Mutations in a minibinder against a Gemmatimonadaceae protein-tyrosine-phosphatase

The target is a protein-tyrosine-phosphatase from a Gemmatimonadaceae bacterium.

Target sequence: MNVLFVCTGNTCRSPLAENFAKASAAKRGMRDFTATSAGTNAWDGSPASDGALLVGMERQLDLGAHRSRKLTRDMVAAADLILVMSAAHLEPVRQLGGGGKVHLIDEYGSDGGSSEGVSDPFGGELDSYREAADSLERAISGMFDRLAR

Starting binder sequence: DEIDEEVERILKKFEKLLEFLVEVYSNVKEKKEEEGDEEDIEKWLEKFWDIFEKIIDRQVDKYLAGEEDPERRKKIKKKVIEKLIEKFEELEGQ

The predicted pose of the binder on its target:
């Protein structure tokens, strides 16, 4: 199972999601699970944002090795499931061939119970990054519950 | 002097970032100390300091982007970073 997480810059929400998913898959003993991330308007090679790095450290996630990637058609084709952080990301992913594989992360994780997405904490205070991390952790827990059904 | 005055102005801009860094450091270190795995604590501390230095370096460079004199810029940056580390240690030691 190959899951691709997508936000705009690939420096905060999607690398946090990627790393939450990797940590959760490891705890669940899932051997055939892969998580990656990319951005619809990302510059290649940028590190995770300062807030993402710090919230990651707080949550026992090491984002230090993360480098941003611009979303490509090949990444979309290789993914089994694509989870985007906001509704604005849906169309760019579909234009790259996402089709029926692309979903809003909180909608997928709640099986339709929530569809607000995960707010962009960029430029915000620590609490904004903590709120995004809480939302991502919940959505990813729901993703694994859904995948296990 | 003039450089020290500029350093103090910059340090005030980073007060919230320092409080944030101290909070993350203290909370995670305390939790790991309760777990008692000394090697795990040391590994986390090494990563934290590496991240701390990268964040501080990047943020100070961003603040000094308008300083066109390279020697003055280097001098201010060095002093700011040294003072930020000192203030971090003071706040963490409380």
């Amino acid at each position: 199972m190959n899951v691709l997480f997508v936000c705009t810059g690939n420096t905060c929400r999607s690398p946090l999601a990627e790393n939450f998913a990797k940590a959760s898959a490891a705890k669940r003993g899932m051997r055939d699970f892969t998580a990656t991330s990319a951005g619809t308007n990302a510059w290649d090679g940028s590190p995770a944002s300062d807030g993402a790095l710090l919230v990651g450290m707080e949550r026992q996630l090491d984002l230090g090795a993360h480098r941003s990637r611009k979303l490509t058609r090949d990444m979309v084709a290789a993914a089994d499931l694509i989870l985007v952080m906001s509704a604005a990301h849906l169309e760019p992913v579909r234009q790259l061939g996402g089709g029926g594989k692309v979903h809003l992360i909180d909608e997928y994780g709640s099986d339709g119970g929530s569809s607000e997405g995960v707010s962009d904490p960029f430029g915000g205070e620590l609490d904004s990054y903590r709120e995004a991390a809480d939302s991502l952790e919940r959505a990813i827990s729901g993703m694994f519950d859904r995948l296990a059904r | 002097d003039e450089i020290d005055e500029e350093v103090e102005r910059i340090l005030k801009k980073f007060e919230k970032l320092l409080e944030f860094l101290v909070e993350v450091y203290s909370n995670v270190k305390e939790k790991k100390e309760e777990e008692g795995d000394e090697e795990d604590i040391e590994k986390w501390l090494e990563k934290f300091w590496d991240i701390f230095e990268k964040i501080i370096d990047r943020q100070v460079d961003k603040y000094l982007a308008g300083e066109e004199d390279p020697e003055r810029r280097k001098k201010i940056k060095k002093k700011v970073i040294e003072k930020l580390i000192e203030k971090f240690e003071e706040l963490e030691g409380q």

Nothing here rests on measurement: every structure and every effect on binding is a computed prediction.

1. Val24Trp and Ile55Leu, made with the starting binder as template, are predicted to weaken binding greatly. In the template, Val24 of helix 1 lies against target Glu58, and Ile55 of helix 2 against target Asp50 and Leu54. The variant cannot be placed reliably on the target, so its contacts are unknown. An indole may be too large for the space valine occupies, although Leu55 may share the blame. The template is kept.

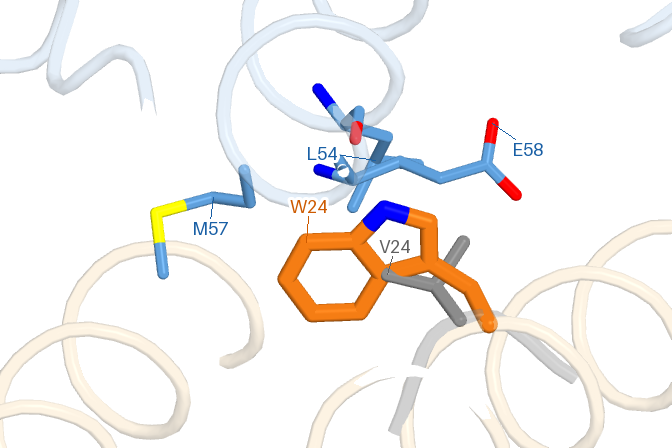
Val24Trp near target Leu54, Met57 and Glu58, with the variant laid onto the template's pose (old side chain gray, new one orange, target residues blue). Only one of the repeated predictions is pictured each time, with dashes for its possible hydrogen bonds; the description keeps to bonds found in a majority of the models.

2. The pair Val24Pro and Arg58Lys is predicted to be damaging. Again no trustworthy binding position emerges. Proline lacks the backbone NH of a regular helix and may distort helix 1 where it meets target Glu58. On helix 2, lysine keeps the charge of binder Arg58 but may not reproduce its salt bridge to target Asp50. Neither mutation is retained.

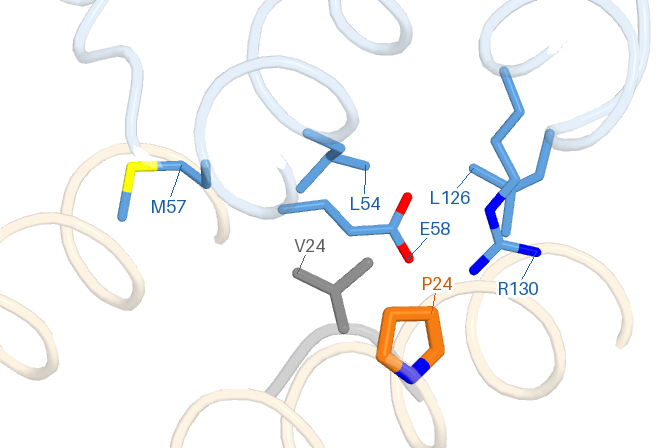
Val24Pro, with the variant laid onto the template's pose, among target Leu54, Met57, Glu58, Leu126 and Arg130.

3. Lys32Glu with Lys47Met is predicted to be tolerated, without displacing the template. Position 32, in helix 1, hydrogen-bonds to target Gln60 with either charge. Met47, in helix 2, gives up lysine's salt bridge to target Asp62 but still touches that residue and reaches Met57. New contacts elsewhere may compensate: binder Val24 meets target Leu54, binder Val28 meets target Met57, and binder Asn27 hydrogen-bonds to target Glu58.

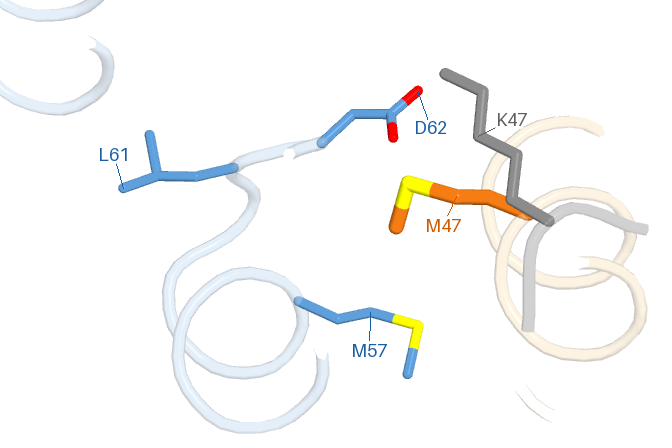
Lys47Met beside target Met57, Leu61 and Asp62.

4. Combining Glu23Leu with Val24Gln is predicted to be severely damaging, and the variant is dropped. Leucine cannot form the salt bridge from binder Glu23 to target Arg130, while glutamine puts a longer, polar chain where valine adjoins target Glu58. The modelled complex is too uncertain to show which matters, though the repeated difficulty after replacing Val24 casts suspicion on that position.

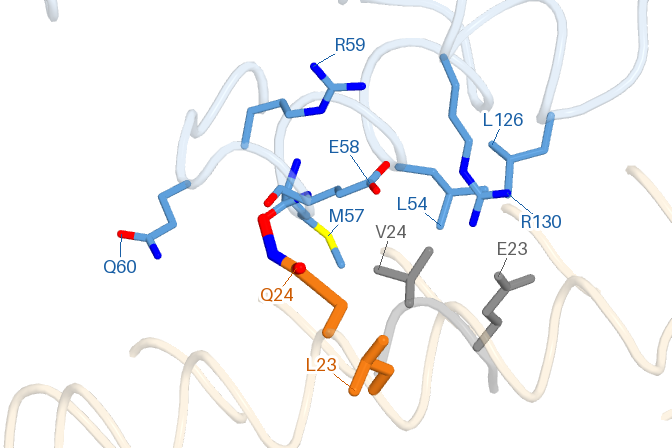
Val24Gln and Glu23Leu with target residues including Leu54, Met57, Glu58 and Arg130.

5. Glu23Tyr alone leaves predicted binding essentially unchanged. The salt bridge to target Arg130 disappears, and the tyrosine only grazes target Glu58 and Arg130. The ion pair therefore seems to contribute little, as is common when water competes for both charges. The template keeps Glu23.

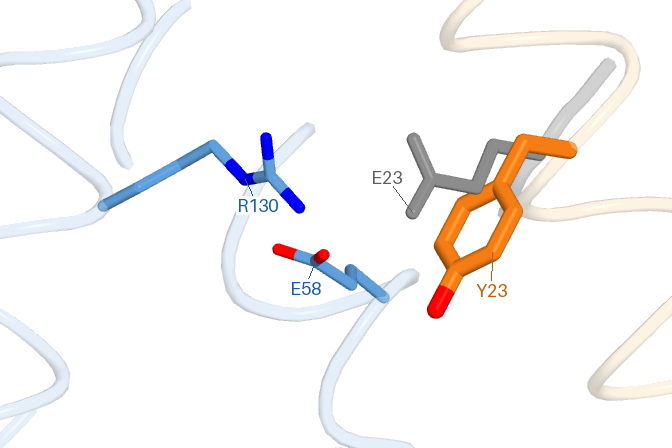
Glu23Tyr near target Glu58 and Arg130, with the old binder laid onto the new pose.

6. Lys32Leu is predicted to strengthen binding. A hydrogen bond to target Gln60 gives way to van der Waals contact with the same residue, whose methylene groups can suit an aliphatic neighbour. Binder Val24, Asn27 and Val28 gain the contacts seen in variant 3, while binder Phe20 parts from target Leu54. Since those gains bring no net benefit in variant 3, the leucine itself may be responsible, through its contact or its preference for helices. This variant becomes the template.

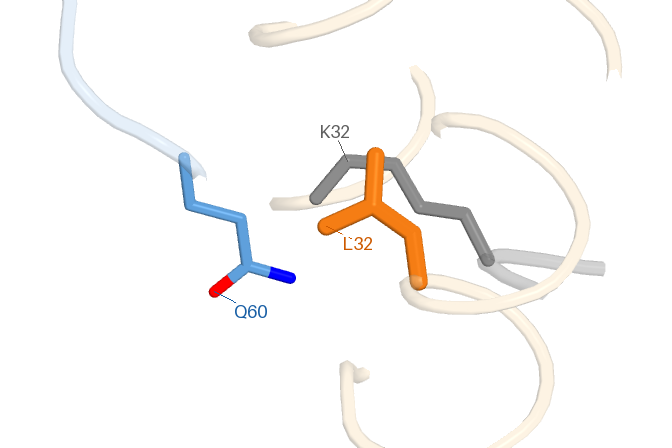
Lys32Leu beside target Gln60.

7. Leu32Phe and Ile55Val together are predicted to weaken binding. Both positions keep their target partners, Gln60 for the first and Asp50 and Leu54 for the second. Elsewhere, binder Phe20 regains target Leu54, but binder Val24 and Val28 separate from target Leu54 and Met57, respectively. Either the larger ring or the shorter valine could loosen the fit over this hydrophobic patch, and both are discarded.

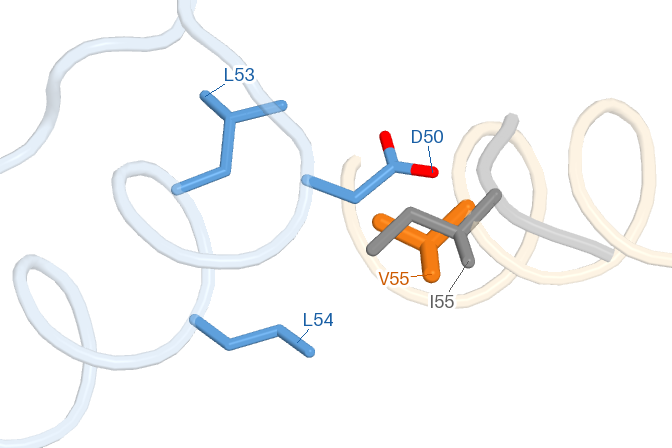
Ile55Val with target Asp50, Leu53 and Leu54.

8. Phe20Asp with Gln59Lys is predicted to be highly advantageous. On helix 2, Lys59 turns a hydrogen bond to target Asp50 into a salt bridge. On helix 1, Asp20 maintains phenylalanine's contact with target Leu126 but brings a negative charge close to target Glu125, which would ordinarily be unfavorable. The new ion pair is the easier explanation, yet neither mutation is tested alone, and the contacts scarcely account for so large a gain. Both enter the template.

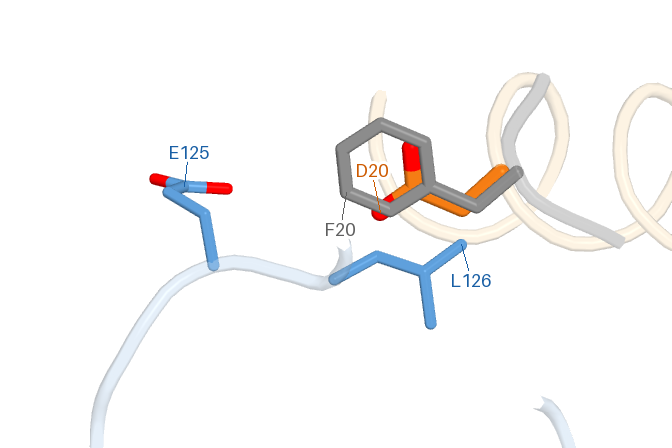
Phe20Asp next to target Glu125 and Leu126.

9. The reversion Asp20Phe, paired with Trp44Leu, is predicted to weaken binding sharply. In the template, Trp44 of helix 2 spreads across target Met57, Gln60, Leu61 and Asp62, whereas leucine merely brushes Met57. Binder Leu32 and Lys47 lose their contacts with target Gln60 and Met57, respectively, though binder Phe48 reaches Met57. Phe20 removes the like-charge pairing and touches target Leu54 and Leu126. Loss of the broad indole surface is a plausible cause, but the reversion may also undo part of the preceding gain. The template stands.

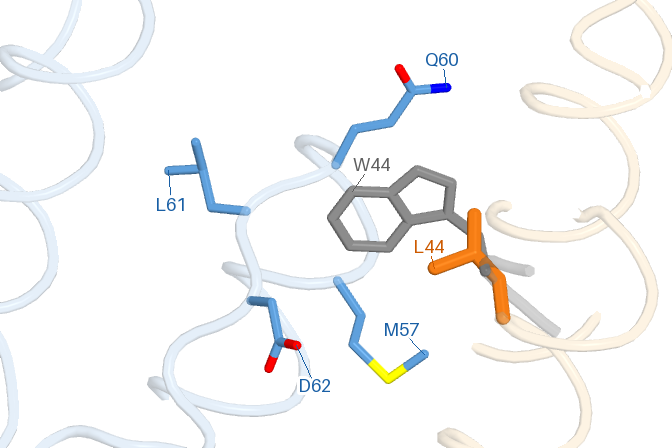
Trp44Leu with target Met57, Gln60, Leu61 and Asp62.

10. Introducing Lys47Trp and Ile55Tyr is predicted to be damaging. Trp47 exchanges the salt bridge to target Asp62 for a wider footprint that adds target Gln60 and Leu61. Tyr55 hydrogen-bonds to target Asp50 and rests on Leu53 instead of Leu54. The binder shifts, gaining some hydrophobic contacts while its Asn27 and Val28 lose close contact with target Glu58 and Met57. The added bulk may force a poorer overall fit, and neither mutation is kept.

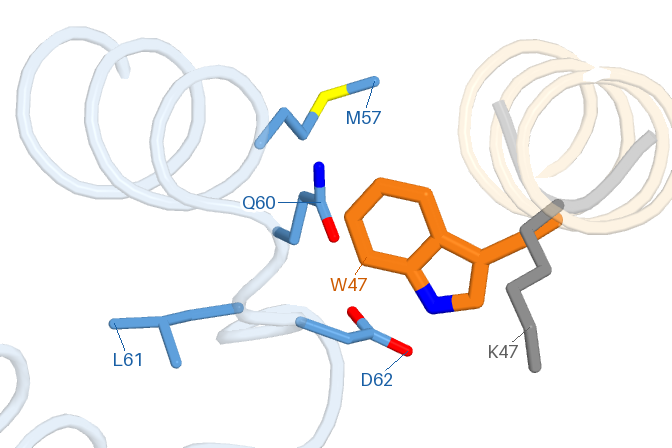
Lys47Trp near target Met57, Gln60, Leu61 and Asp62, with the old binder laid onto the new pose.

11. Glu23Pro is predicted to be very damaging and is set aside. Proline forfeits the salt bridge to target Arg130 and finds no lasting partner. Binder Val24 also leaves target Leu54 and binder Asn27 leaves target Glu58, although binder Trp44 gains a hydrogen bond to the backbone of target Met57. Because tyrosine loses the same salt bridge harmlessly, distortion of helix 1 is the likelier cause.

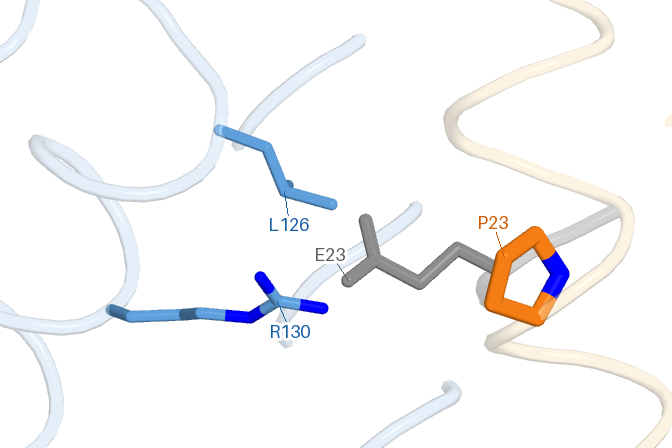
Glu23Pro with target Leu126 and Arg130.

12. With Asn27Arg, predicted binding stays about the same, and the template is unchanged. Arginine loses asparagine's hydrogen bond to target Glu58 but remains against that residue and extends to target Arg130. The extra contact may be offset by the lost bond and by repulsion between the neighbouring positive charges.

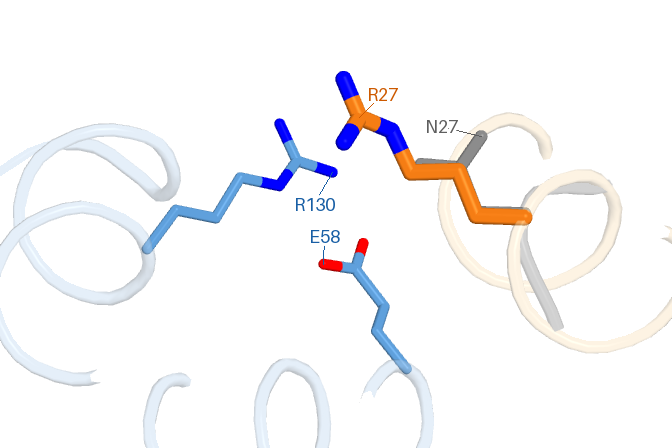
Asn27Arg with target Glu58 and Arg130.

13. Lys16Pro and Lys59His are jointly predicted to be tolerated, but are not carried forward. Binder Lys16, salt-bridged to target Glu125 at the start, only skims it in this template, and proline makes no persistent contact. Its peripheral place on helix 1 may explain why proline is accepted here. His59 replaces the salt bridge to target Asp50 with a hydrogen bond, and binder Asp20 no longer sits close to target Glu125. Unless these effects cancel, a full positive charge at position 59 appears dispensable.

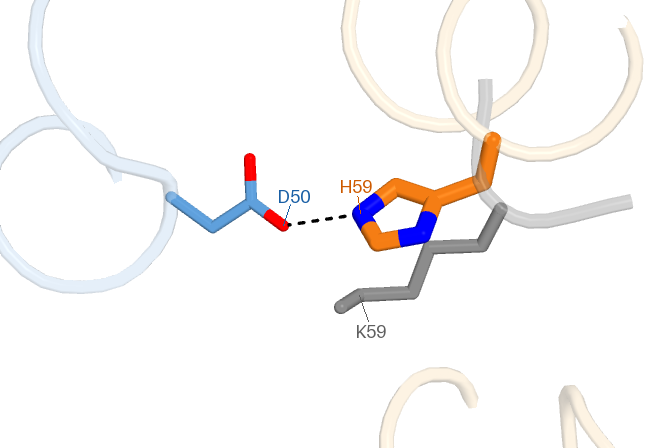
Lys59His beside target Asp50.

14. Glu23Gln is predicted neither to strengthen nor to weaken binding appreciably, so glutamate stays. The neutral amide gives up the salt bridge and makes only glancing contact with target Glu58 and Arg130. Like tyrosine, it suggests that this position needs a regular helical backbone more than a charge.

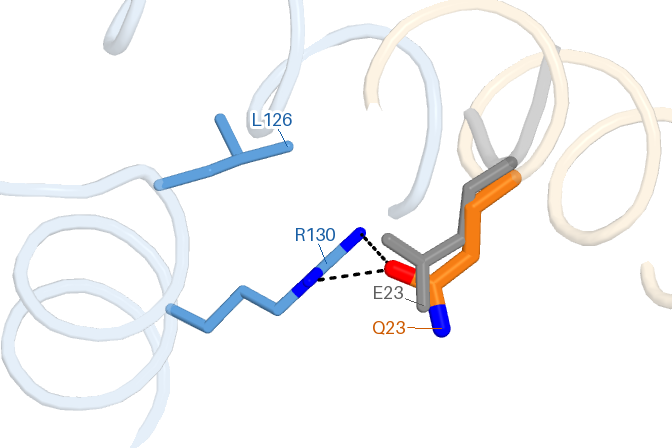
Glu23Gln with target Leu126 and Arg130.

15. Glu35Ile with Lys59Asn is predicted to be advantageous. Ile35, in helix 1, loses glutamate's hydrogen bond to target Gln60 and has no stable target partner. Asn59 holds target Asp50 by a hydrogen bond in place of the salt bridge. Binder Ile55 now also reaches target Leu53, binder Arg58 hydrogen-bonds to the backbone of target Ala48, and binder Asp20 is no longer near target Glu125. The shorter residue at 59 may let helix 2 settle closer, though its effect cannot be separated from that of Ile35. Both mutations are adopted.

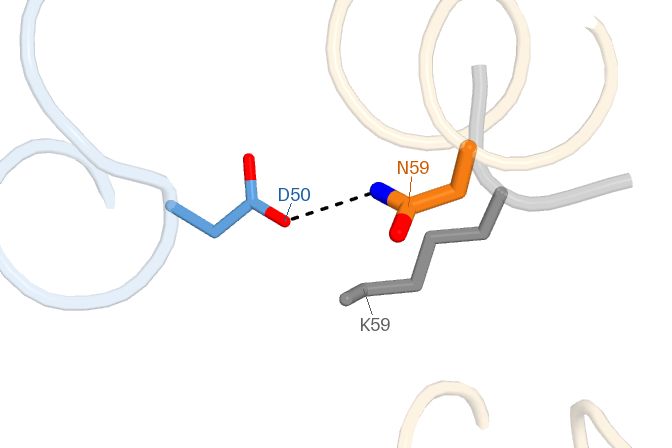
Lys59Asn beside target Asp50.

Variant 15 is the best design overall. It differs from the start by Phe20Asp, Lys32Leu, Glu35Ile and Gln59Asn, and is predicted to bind far better, through a confidently modelled interface.

Final binder sequence: DEIDEEVERILKKFEKLLEDLVEVYSNVKEKLEEIGDEEDIEKWLEKFWDIFEKIIDRNVDKYLAGEEDPERRKKIKKKVIEKLIEKFEELEGQ

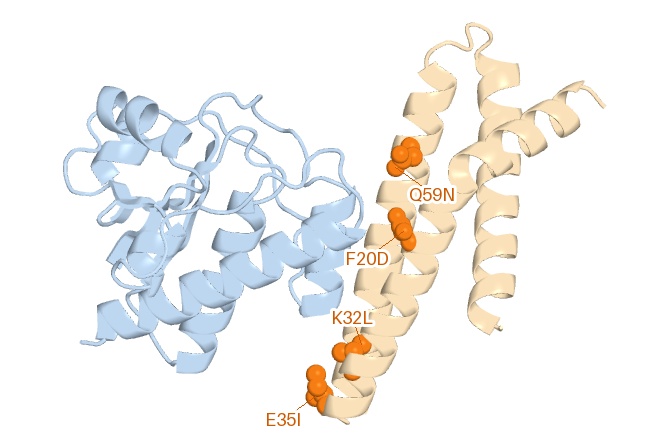
The whole final complex, with the target pale blue, the binder pale orange and the side chains that differ from the start as orange spheres.

The predictions favor a binder that covers target Leu53, Leu54 and Met57 with closely fitted hydrophobic side chains. Binder Leu21, Val24, Val28, Ile51 and Ile55 supply aliphatic surface, and Trp44 lays a broad ring over target Met57 and the adjoining loop. Polar partners border this patch: binder Arg58 and Asn59 engage target Asp50, binder Asn27 engages target Glu58, and binder Lys47 engages target Asp62. A neutral hydrogen-bond donor appears sufficient at binder position 59, and the salt bridges from positions 23 and 47 seem replaceable. Leucine at 32 is the only improvement shown in isolation, although it is not among the final interface contacts; Asp20, Ile35 and Asn59 are favored only as members of pairs.

The predictions disfavor proline at binder position 23, within the contacting stretch of helix 1. With less certainty, because the mutations come in pairs, they also argue against replacing Val24, shrinking Trp44 or reshaping Ile55, the changes that most directly disturb the fit over the target's hydrophobic patch.